# Mutational analysis of a minibinder against a NUDIX domain-containing protein

The target is a NUDIX domain-containing protein from a Clostridiales bacterium.

Target sequence: MSEDIRIKNDKFSFHYRVAGLIEQNGKFLIQKIDGYDYYILPGGHVKLGESSEAAIRREILEEVGCNIQLSKLFCVHENFYMKNGVLEHFIENYFLINPDGELKNNNWSVQENDDGRIFNYNFYWFSIDEIKNIDLKPTAIKELIINNKYNDFNYLIRE

Starting binder sequence: SPEEEYARIKAEFEEYLAAKGSGAPRAAYEVLKRLVRRLAGTGLVNQSPEVKQRFDELLDEQAEARRAAIADGSLIARRLN

Computed backbone of the complex, before any changes:
């Protein structure tokens, strides 16, 4: 099975993920998946045998529909929190990326099929001021974005 | 097994070529997603410039098929206000 890098038992749930920050015309591309009550950056799990740089190229193509020219790692975020008696443990690599060619400046949704499951992905171009007023997770990444700290490398741990 | 994985890659590539040849961009897009995910998980993409180049070409083909599927309405996409 070509599988996501995740390990789960009754006490722990480990995830290795990537996500991408796209800036165009002074706004940032933010995703909301129907059924979620928060916003995220587009991304997903790294697969066994796959580098994180390859994963972000694949995930942006799958979710946003574009290839990328450049990716720069601006944060490695290690995140721990309790959910329903399980300790969630994430390692997520956050990339600043440039799409190949200009994306349309409108907001949009797309209905994707992922192994027979239907997902509605919604994409919004948000300014910094708009980002301040939404529940973008993780909060540490939201803070990097609103404080313009995505041009340097950051290693963050939330325990 | 490696033999089973290779057979699946080969079968998916042939499925993609058939979908492309029949002008079915949604089918081609869905097969390319599966093929790219499978190839990404093998670790082979990073082993030679030739394999990486072909993988990058498949990503370009996936993007093209996705746009065509949106354009013909088989992949539902809409503008948000």
């Amino acid at each position: 099975m070509s599988e996501d890098i995740r390990i789960k038992n009754d006490k722990f749930s480990f995830h290795y993920r990537v996500a991408g920050l796209i800036e165009q015309n002074g706004k940032f591309l933010i995703q909301k998946i129907d059924g979620y009550d928060y916003y995220i950056l587009p991304g997903g799990h790294v697969k066994l045998g796959e580098s994180s740089e390859a994963a972000i190229r694949r995930e942006i193509l799958e979710e946003v529909g574009c290839n990328i020219q450049l990716s720069k790692l601006f944060c490695v975020h290690e995140n721990f929190y309790m959910k329903n008696g399980v300790l969630e443990h994430f390692i997520e690599n956050y990339f600043l990326i440039n799409p190949d060619g200009e994306l349309k400046n409108n907001n949009w949704s797309v209905q994707e099929n992922d192994d027979g499951r239907i997902f509605n992905y919604n994409f919004y171009w948000f300014s910094i001021d708009e980002i301040k007023n939404i529940d973008l997770k993780p909060t540490a990444i939201k803070e990097l974005i609103i404080n313009n700290k995505y041009n340097d490398f950051n290693y963050l741990i939330r325990e | 097994s490696p033999e089973e994985e290779y057979a699946r890659i080969k079968a998916e590539f042939e499925e993609y070529l058939a979908a492309k040849g029949s002008g079915a961009p949604r089918a081609a897009y869905e097969v390319l997603k599966r093929l790219v995910r499978r190839l990404a998980g093998t670790g082979l993409v990073n082993q030679s410039p030739e394999v990486k180049q072909r993988f990058d070409e498949l990503l370009d083909e996936q993007a093209e098929a996705r746009r065509a599927a949106i354009a013909d309405g088989s992949l539902i996409a809409r503008r948000l206000n």

All structures and binding effects described here are computed; none is measured experimentally.

## The binder's helices and C-terminal strand

The first mutant combines D56R, Q62L and R78Y and is predicted to weaken binding greatly. In the starting binder, D56 on helix 3 forms a salt bridge with target R57, Q62 rests against target L61, and strand residue R78 pairs its backbone with target S109. The mutant has no reliable bound arrangement. Repulsion from target R57 after the charge reversal is plausible, but the mutations cannot be separated.

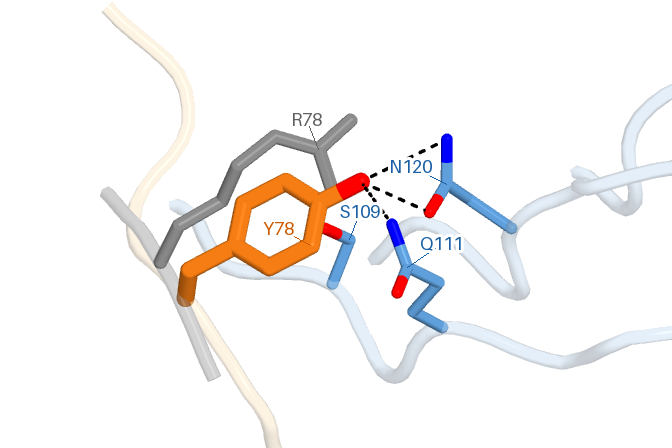
R78Y beside target S109, Q111 and N120, with the old side chain gray, the new one orange and target residues blue. In every panel, a dashed line is a polar contact in that particular model; only those that persist from model to model count as bonds in the text.

Together, K33E, L59Y and D60E are also predicted to weaken binding sharply. Binder K33, on helix 2, originally forms a salt bridge with target E112, while on helix 3 L59 meets target L61 and D60 hydrogen-bonds to target N67. Added negative charge or bulk may be responsible, although the mutant's placement is too uncertain to tell.

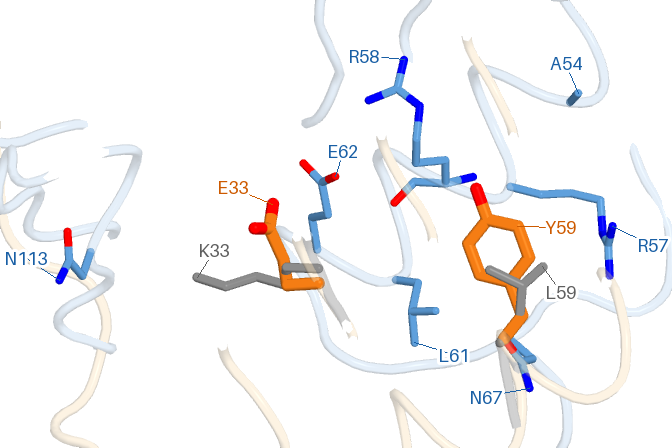
L59Y and K33E laid onto the earlier pose, near target R57, L61, E62 and N113.

A large predicted weakening follows R37K, F55W and L75R, leaving the starting sequence as the working design. There, R37 on helix 2 forms salt bridges with target E62 and D114, F55 on helix 3 has no lasting contact, and loop residue L75 covers target V110. No dependable complex emerges for the mutant; a charge facing that nonpolar valine is one possible cost.

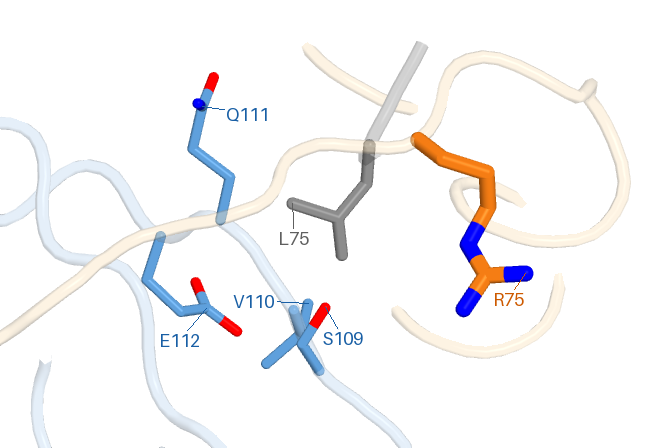
L75R superimposed on the earlier pose, beside target V110, Q111 and E112.

The combination of R54Y, R79P and N81Q is predicted to strengthen binding and becomes the working design. Position 54, on helix 3, makes no steady target contact before or after. In the strand, R79 lies against target N106, whereas proline only grazes N106, N107 and W108; terminal residue 81 brushes target N107 in both forms. The gains appear elsewhere: binder K33 meets target E62, F55 meets target A54, and R66 hydrogen-bonds to the backbone of target E63. The benefit therefore seems indirect, perhaps through proline restraining the strand or tyrosine adjusting the helices.

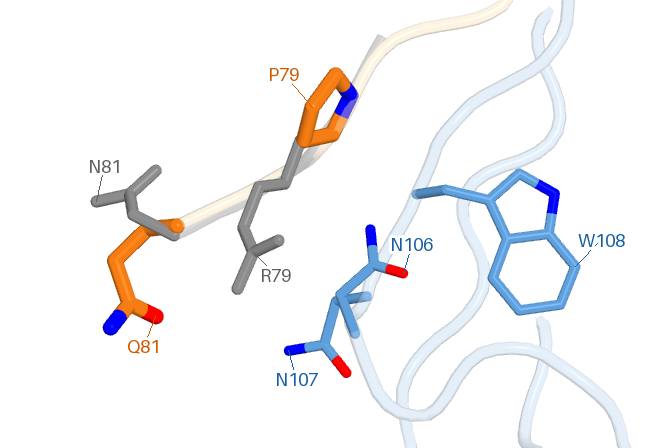
R79P and N81Q alongside target N106, N107 and W108.

P79Y alone is predicted to weaken binding severely. Proline's light contacts with target N106 to W108 give way to an ill-defined complex. Such faint contacts hardly explain the loss, which suggests that proline matters for the backbone shape it imposes.

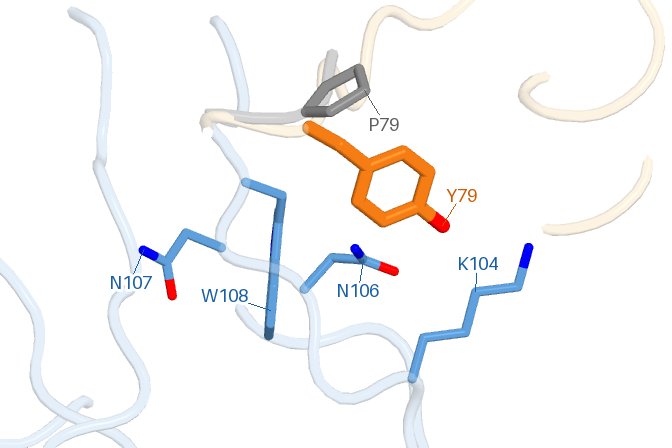
P79Y near target K104, N106, N107 and W108.

## The surfaces around target L61 and W108

With Q62A, binding is predicted to strengthen, and the mutation is carried forward. Alanine keeps this helix 3 position against target L61, while binder F55 gains contact with target R57 and D56 gains hydrogen bonds to target N67. The improvement comes despite binder Y29 and K33 losing their polar links to target E112, and R37 leaving target K47. A small nonpolar side chain may let the helix settle more favorably over the leucine.

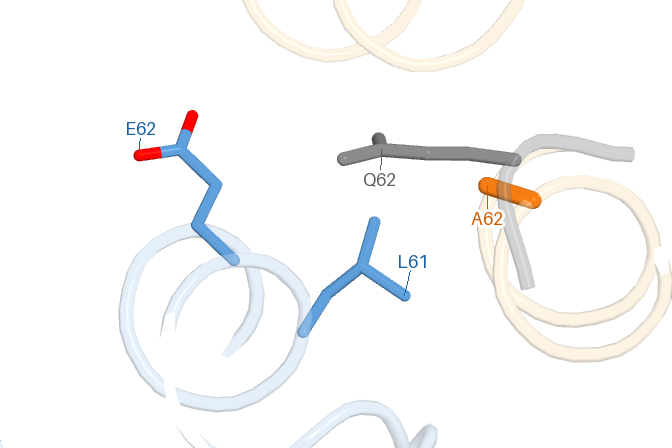
Q62A facing target L61 and E62.

Adding K33R, V36N and A77I is predicted to weaken binding substantially. R33 gains a salt bridge with target E62, and strand residue I77 reaches target W108 as well as V110. On helix 2, however, N36 only skims target R58, against which valine sits firmly. Binder D56 also exchanges its hydrogen bonds to target N67 for a salt bridge with target R57. The new contacts apparently fail to offset what is disturbed.

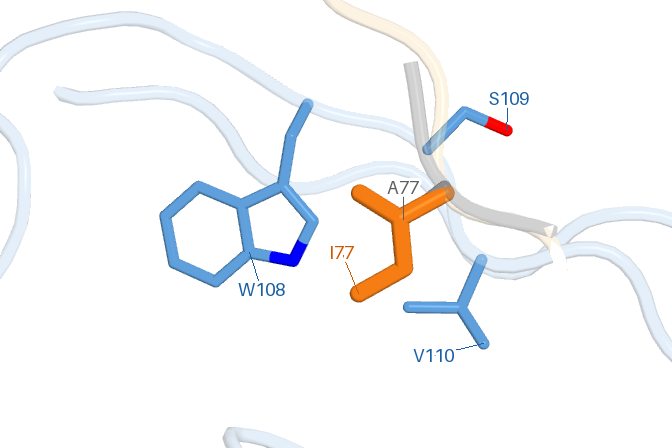
A77I beside target W108, S109 and V110.

The single mutation L80E is predicted to weaken binding drastically. In the binder's terminal loop, leucine nestles among target N107, W108, S109, N122 and Y124 and makes a backbone hydrogen bond with N107. The glutamate mutant cannot be placed reliably, probably because this partly aromatic site offers a carboxylate little compensation for losing water.

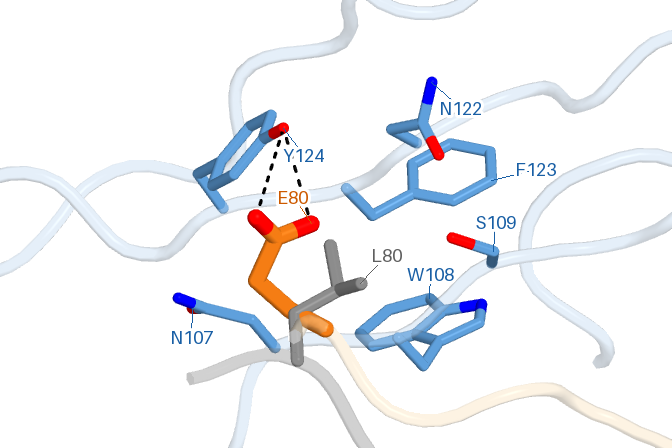
L80E among target N107, W108, N122 and Y124.

For N46F, A62S and L80F together, the prediction is again much weaker binding. In the working design, loop residue N46 grazes target S51, A62 contacts target L61, and L80 occupies the site beside target W108. Serine adds polarity and the phenylalanines add bulk, but without a well-defined complex the loss cannot be assigned to any one of them.

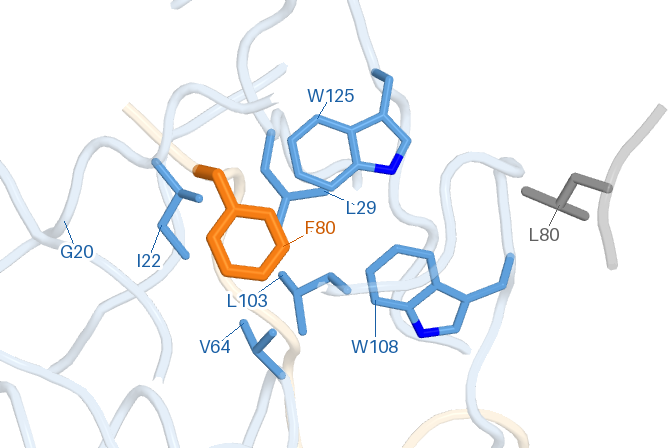
L80F laid onto the earlier pose, with target V64, L103, W108 and W125 among the residues drawn.

## Target N67 and the strand edge

The mutant carrying D56N, D60E and R78H is predicted to weaken binding. Both binder aspartates hydrogen-bond to target N67, and neither replacement does: N56 merely brushes target R57, while E60 remains near the like-charged target D100. Binder L59 also loses target N67. Since H78 preserves the backbone bond to target S109, the helix 3 mutations are the likelier cause.

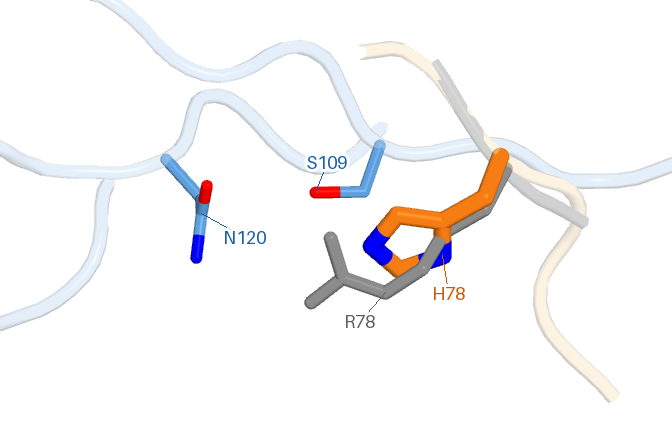
R78H near target S109 and N120.

R78K leaves predicted binding essentially unchanged and is not retained. Lysine keeps the backbone hydrogen bond to target S109, as expected of an interaction that does not use the side chain. A new salt bridge between binder R66 and target E112 brings no evident advantage.

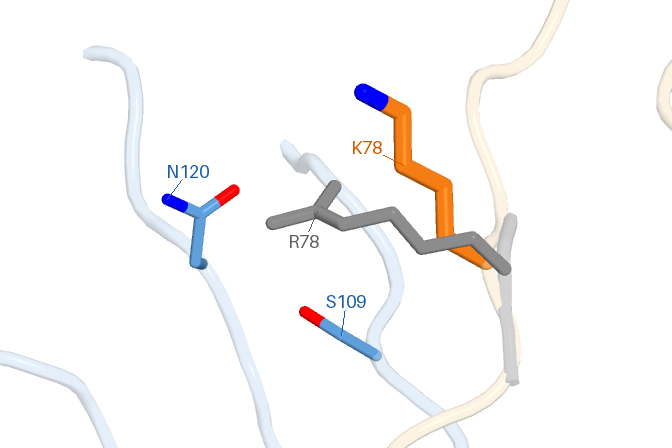
R78K beside target S109 and N120.

Shortening the loop leucine through L75A is predicted to weaken binding. Alanine no longer reaches target V110, neighboring I76 loses its backbone bond and packing with target Q111, and binder R66 loses its bond to target E63. Leucine thus appears to hold the surrounding segment in place through a hydrophobic contact.

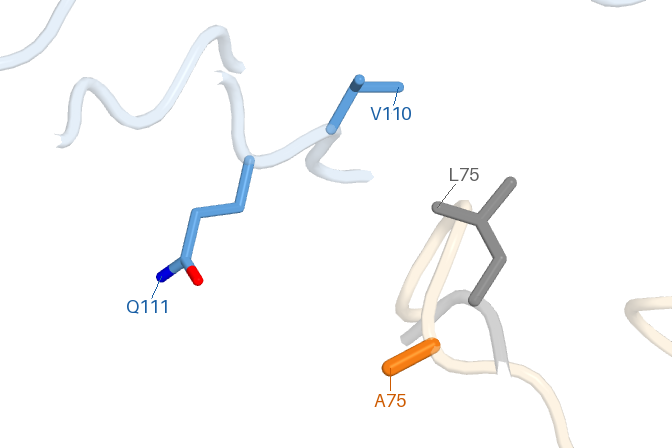
L75A opposite target V110 and Q111.

On its own, R78H has no appreciable effect on predicted binding, so arginine stays. Histidine maintains the backbone pairing with target S109 and also leans against that residue. This tolerance supports attributing the earlier loss to D56N, D60E or both.

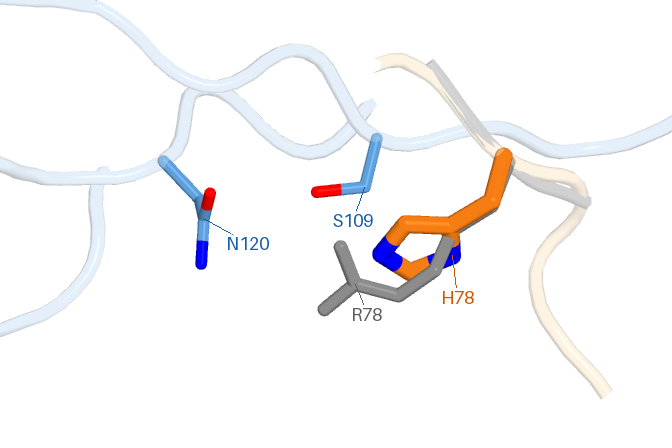
R78H with target S109 and N120.

## The target's G65 loop and the binder's loops

Binding is predicted to weaken greatly with R66Q. The arginine extends from helix 3 to lie across target G65 and hydrogen-bond to the backbone of target E63, whereas the mutant adopts no convincing bound position. Glutamine, shorter and uncharged, may be unable to make the same approach to the end of this target helix.

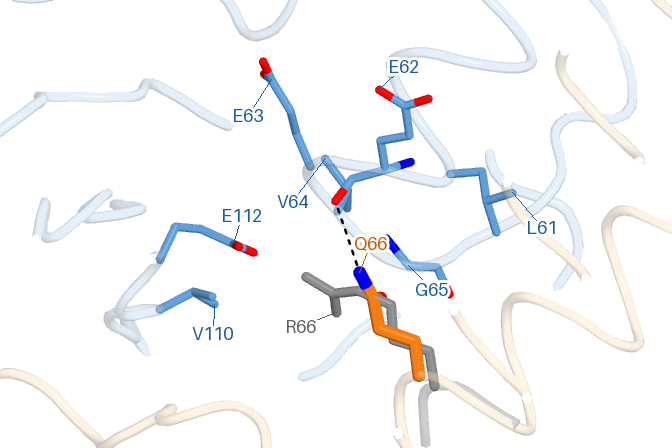
R66Q near target E63, V64, G65 and E112.

The reversion Q81N makes little difference to predicted binding, and glutamine is kept. Only a glancing contact with target N107 disappears. The earlier gain that accompanied N81Q therefore probably comes from R54Y, R79P or their combination.

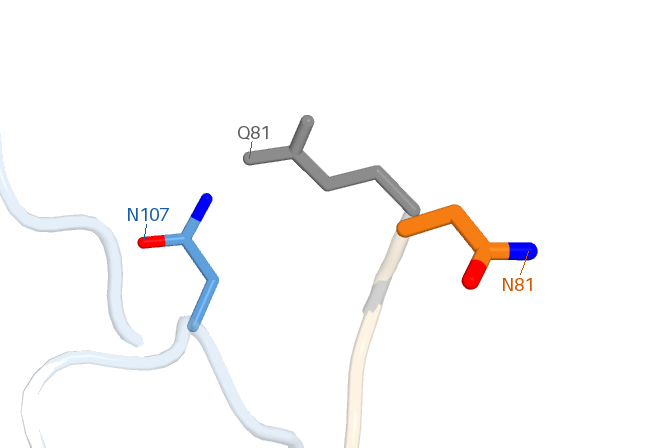
Q81N next to target N107.

Predicted binding also holds steady with T42V, which is not adopted. Threonine and valine at this helix 2 position both scarcely reach target G49, suggesting that the hydroxyl contributes little to the interface.

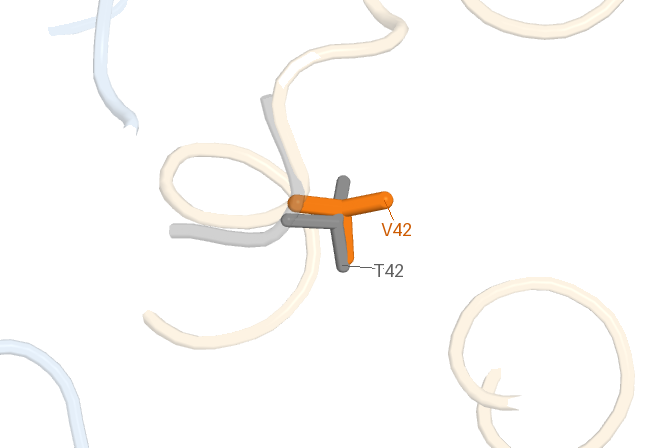
T42V, with no target residue close enough to be drawn.

Combining R66Y, I76N and L80Y is predicted to weaken binding sharply. Y66 lies against target V64 and G65 but lacks arginine's hydrogen bond to target E63. N76 loses the backbone bond and packing with target Q111, only grazing target S109 and V110. Y80 still meets target N107 and Y124, but gives up its backbone bond and its contacts with target W108, S109 and N122. Each position loses a hydrogen bond to the target backbone, so the damage may be shared.

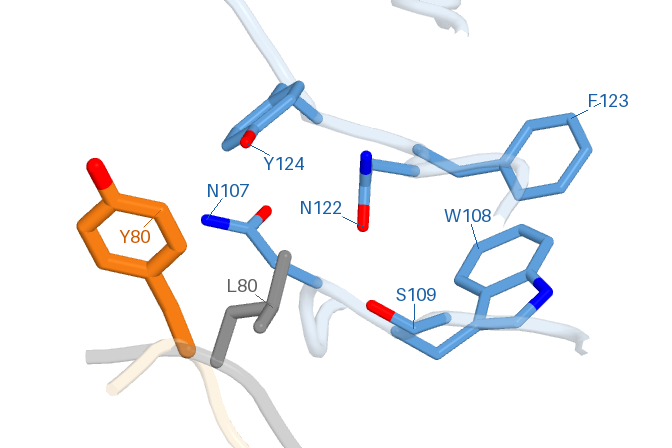
L80Y among target N107, W108, N122 and Y124.

The mutant with R37Q, L80F and Q81R is predicted to bind about as well as the working design and does not replace it. Q37 stays against target R58 and substitutes a hydrogen bond for the salt bridge to target E62. F80 preserves all of leucine's contacts, R81 still only brushes target N107, and binder D56 gains a salt bridge with target R57. Phenylalanine thus seems acceptable at position 80, pointing to N46F or A62S in the earlier loss, although compensation among the present mutations remains possible.

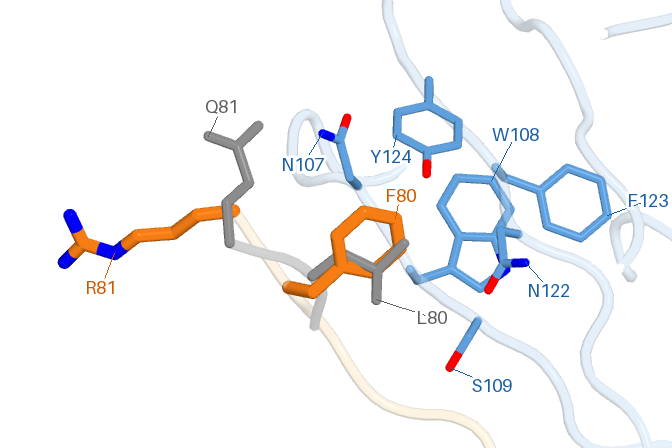
L80F and Q81R beside target N107, W108, N122 and Y124.

## The interface as a whole

The best design carries R54Y, Q62A, R79P and N81Q. It has a well-defined modelled interface and is predicted to bind far more strongly than the starting binder.

Final sequence: SPEEEYARIKAEFEEYLAAKGSGAPRAAYEVLKRLVRRLAGTGLVNQSPEVKQYFDELLDEAAEARRAAIADGSLIARPLQ

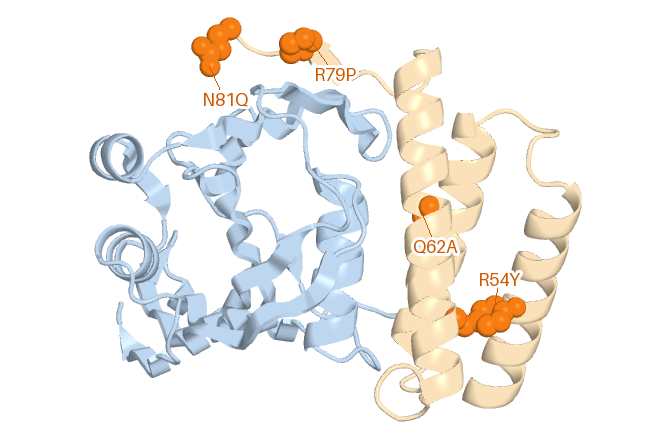
The final complex, with the target pale blue, the binder pale orange and side chains that differ from the start as orange spheres.

The predictions favor a binder that engages both the target's helix and its strand edge. Along the strand, binder I76, R78 and L80 make backbone hydrogen bonds with target Q111, S109 and N107, respectively. This pairing is best accompanied by a substantial hydrophobic side chain at 75, proline at 79, and leucine or possibly phenylalanine at 80. Position 78 accepts arginine, lysine or histidine, and peripheral positions 42 and 81 tolerate the conservative changes tried.

Against the target helix, the favored binder surface is largely nonpolar: V36 meets target R58, F55 and L59 cover target A54, R57 and L61, and a small alanine suits position 62. Polar contacts border this surface, with the aspartates at 56 and 60 bonding to target N67, R37 to target E62, and R66 to the backbone of target E63.

The predictions argue against shortening L75 or R66, placing tyrosine at 79, or burying a negative charge at 80. They also disfavor combinations that give up hydrogen bonds to target N67 or to the target backbone, even when new contacts form elsewhere.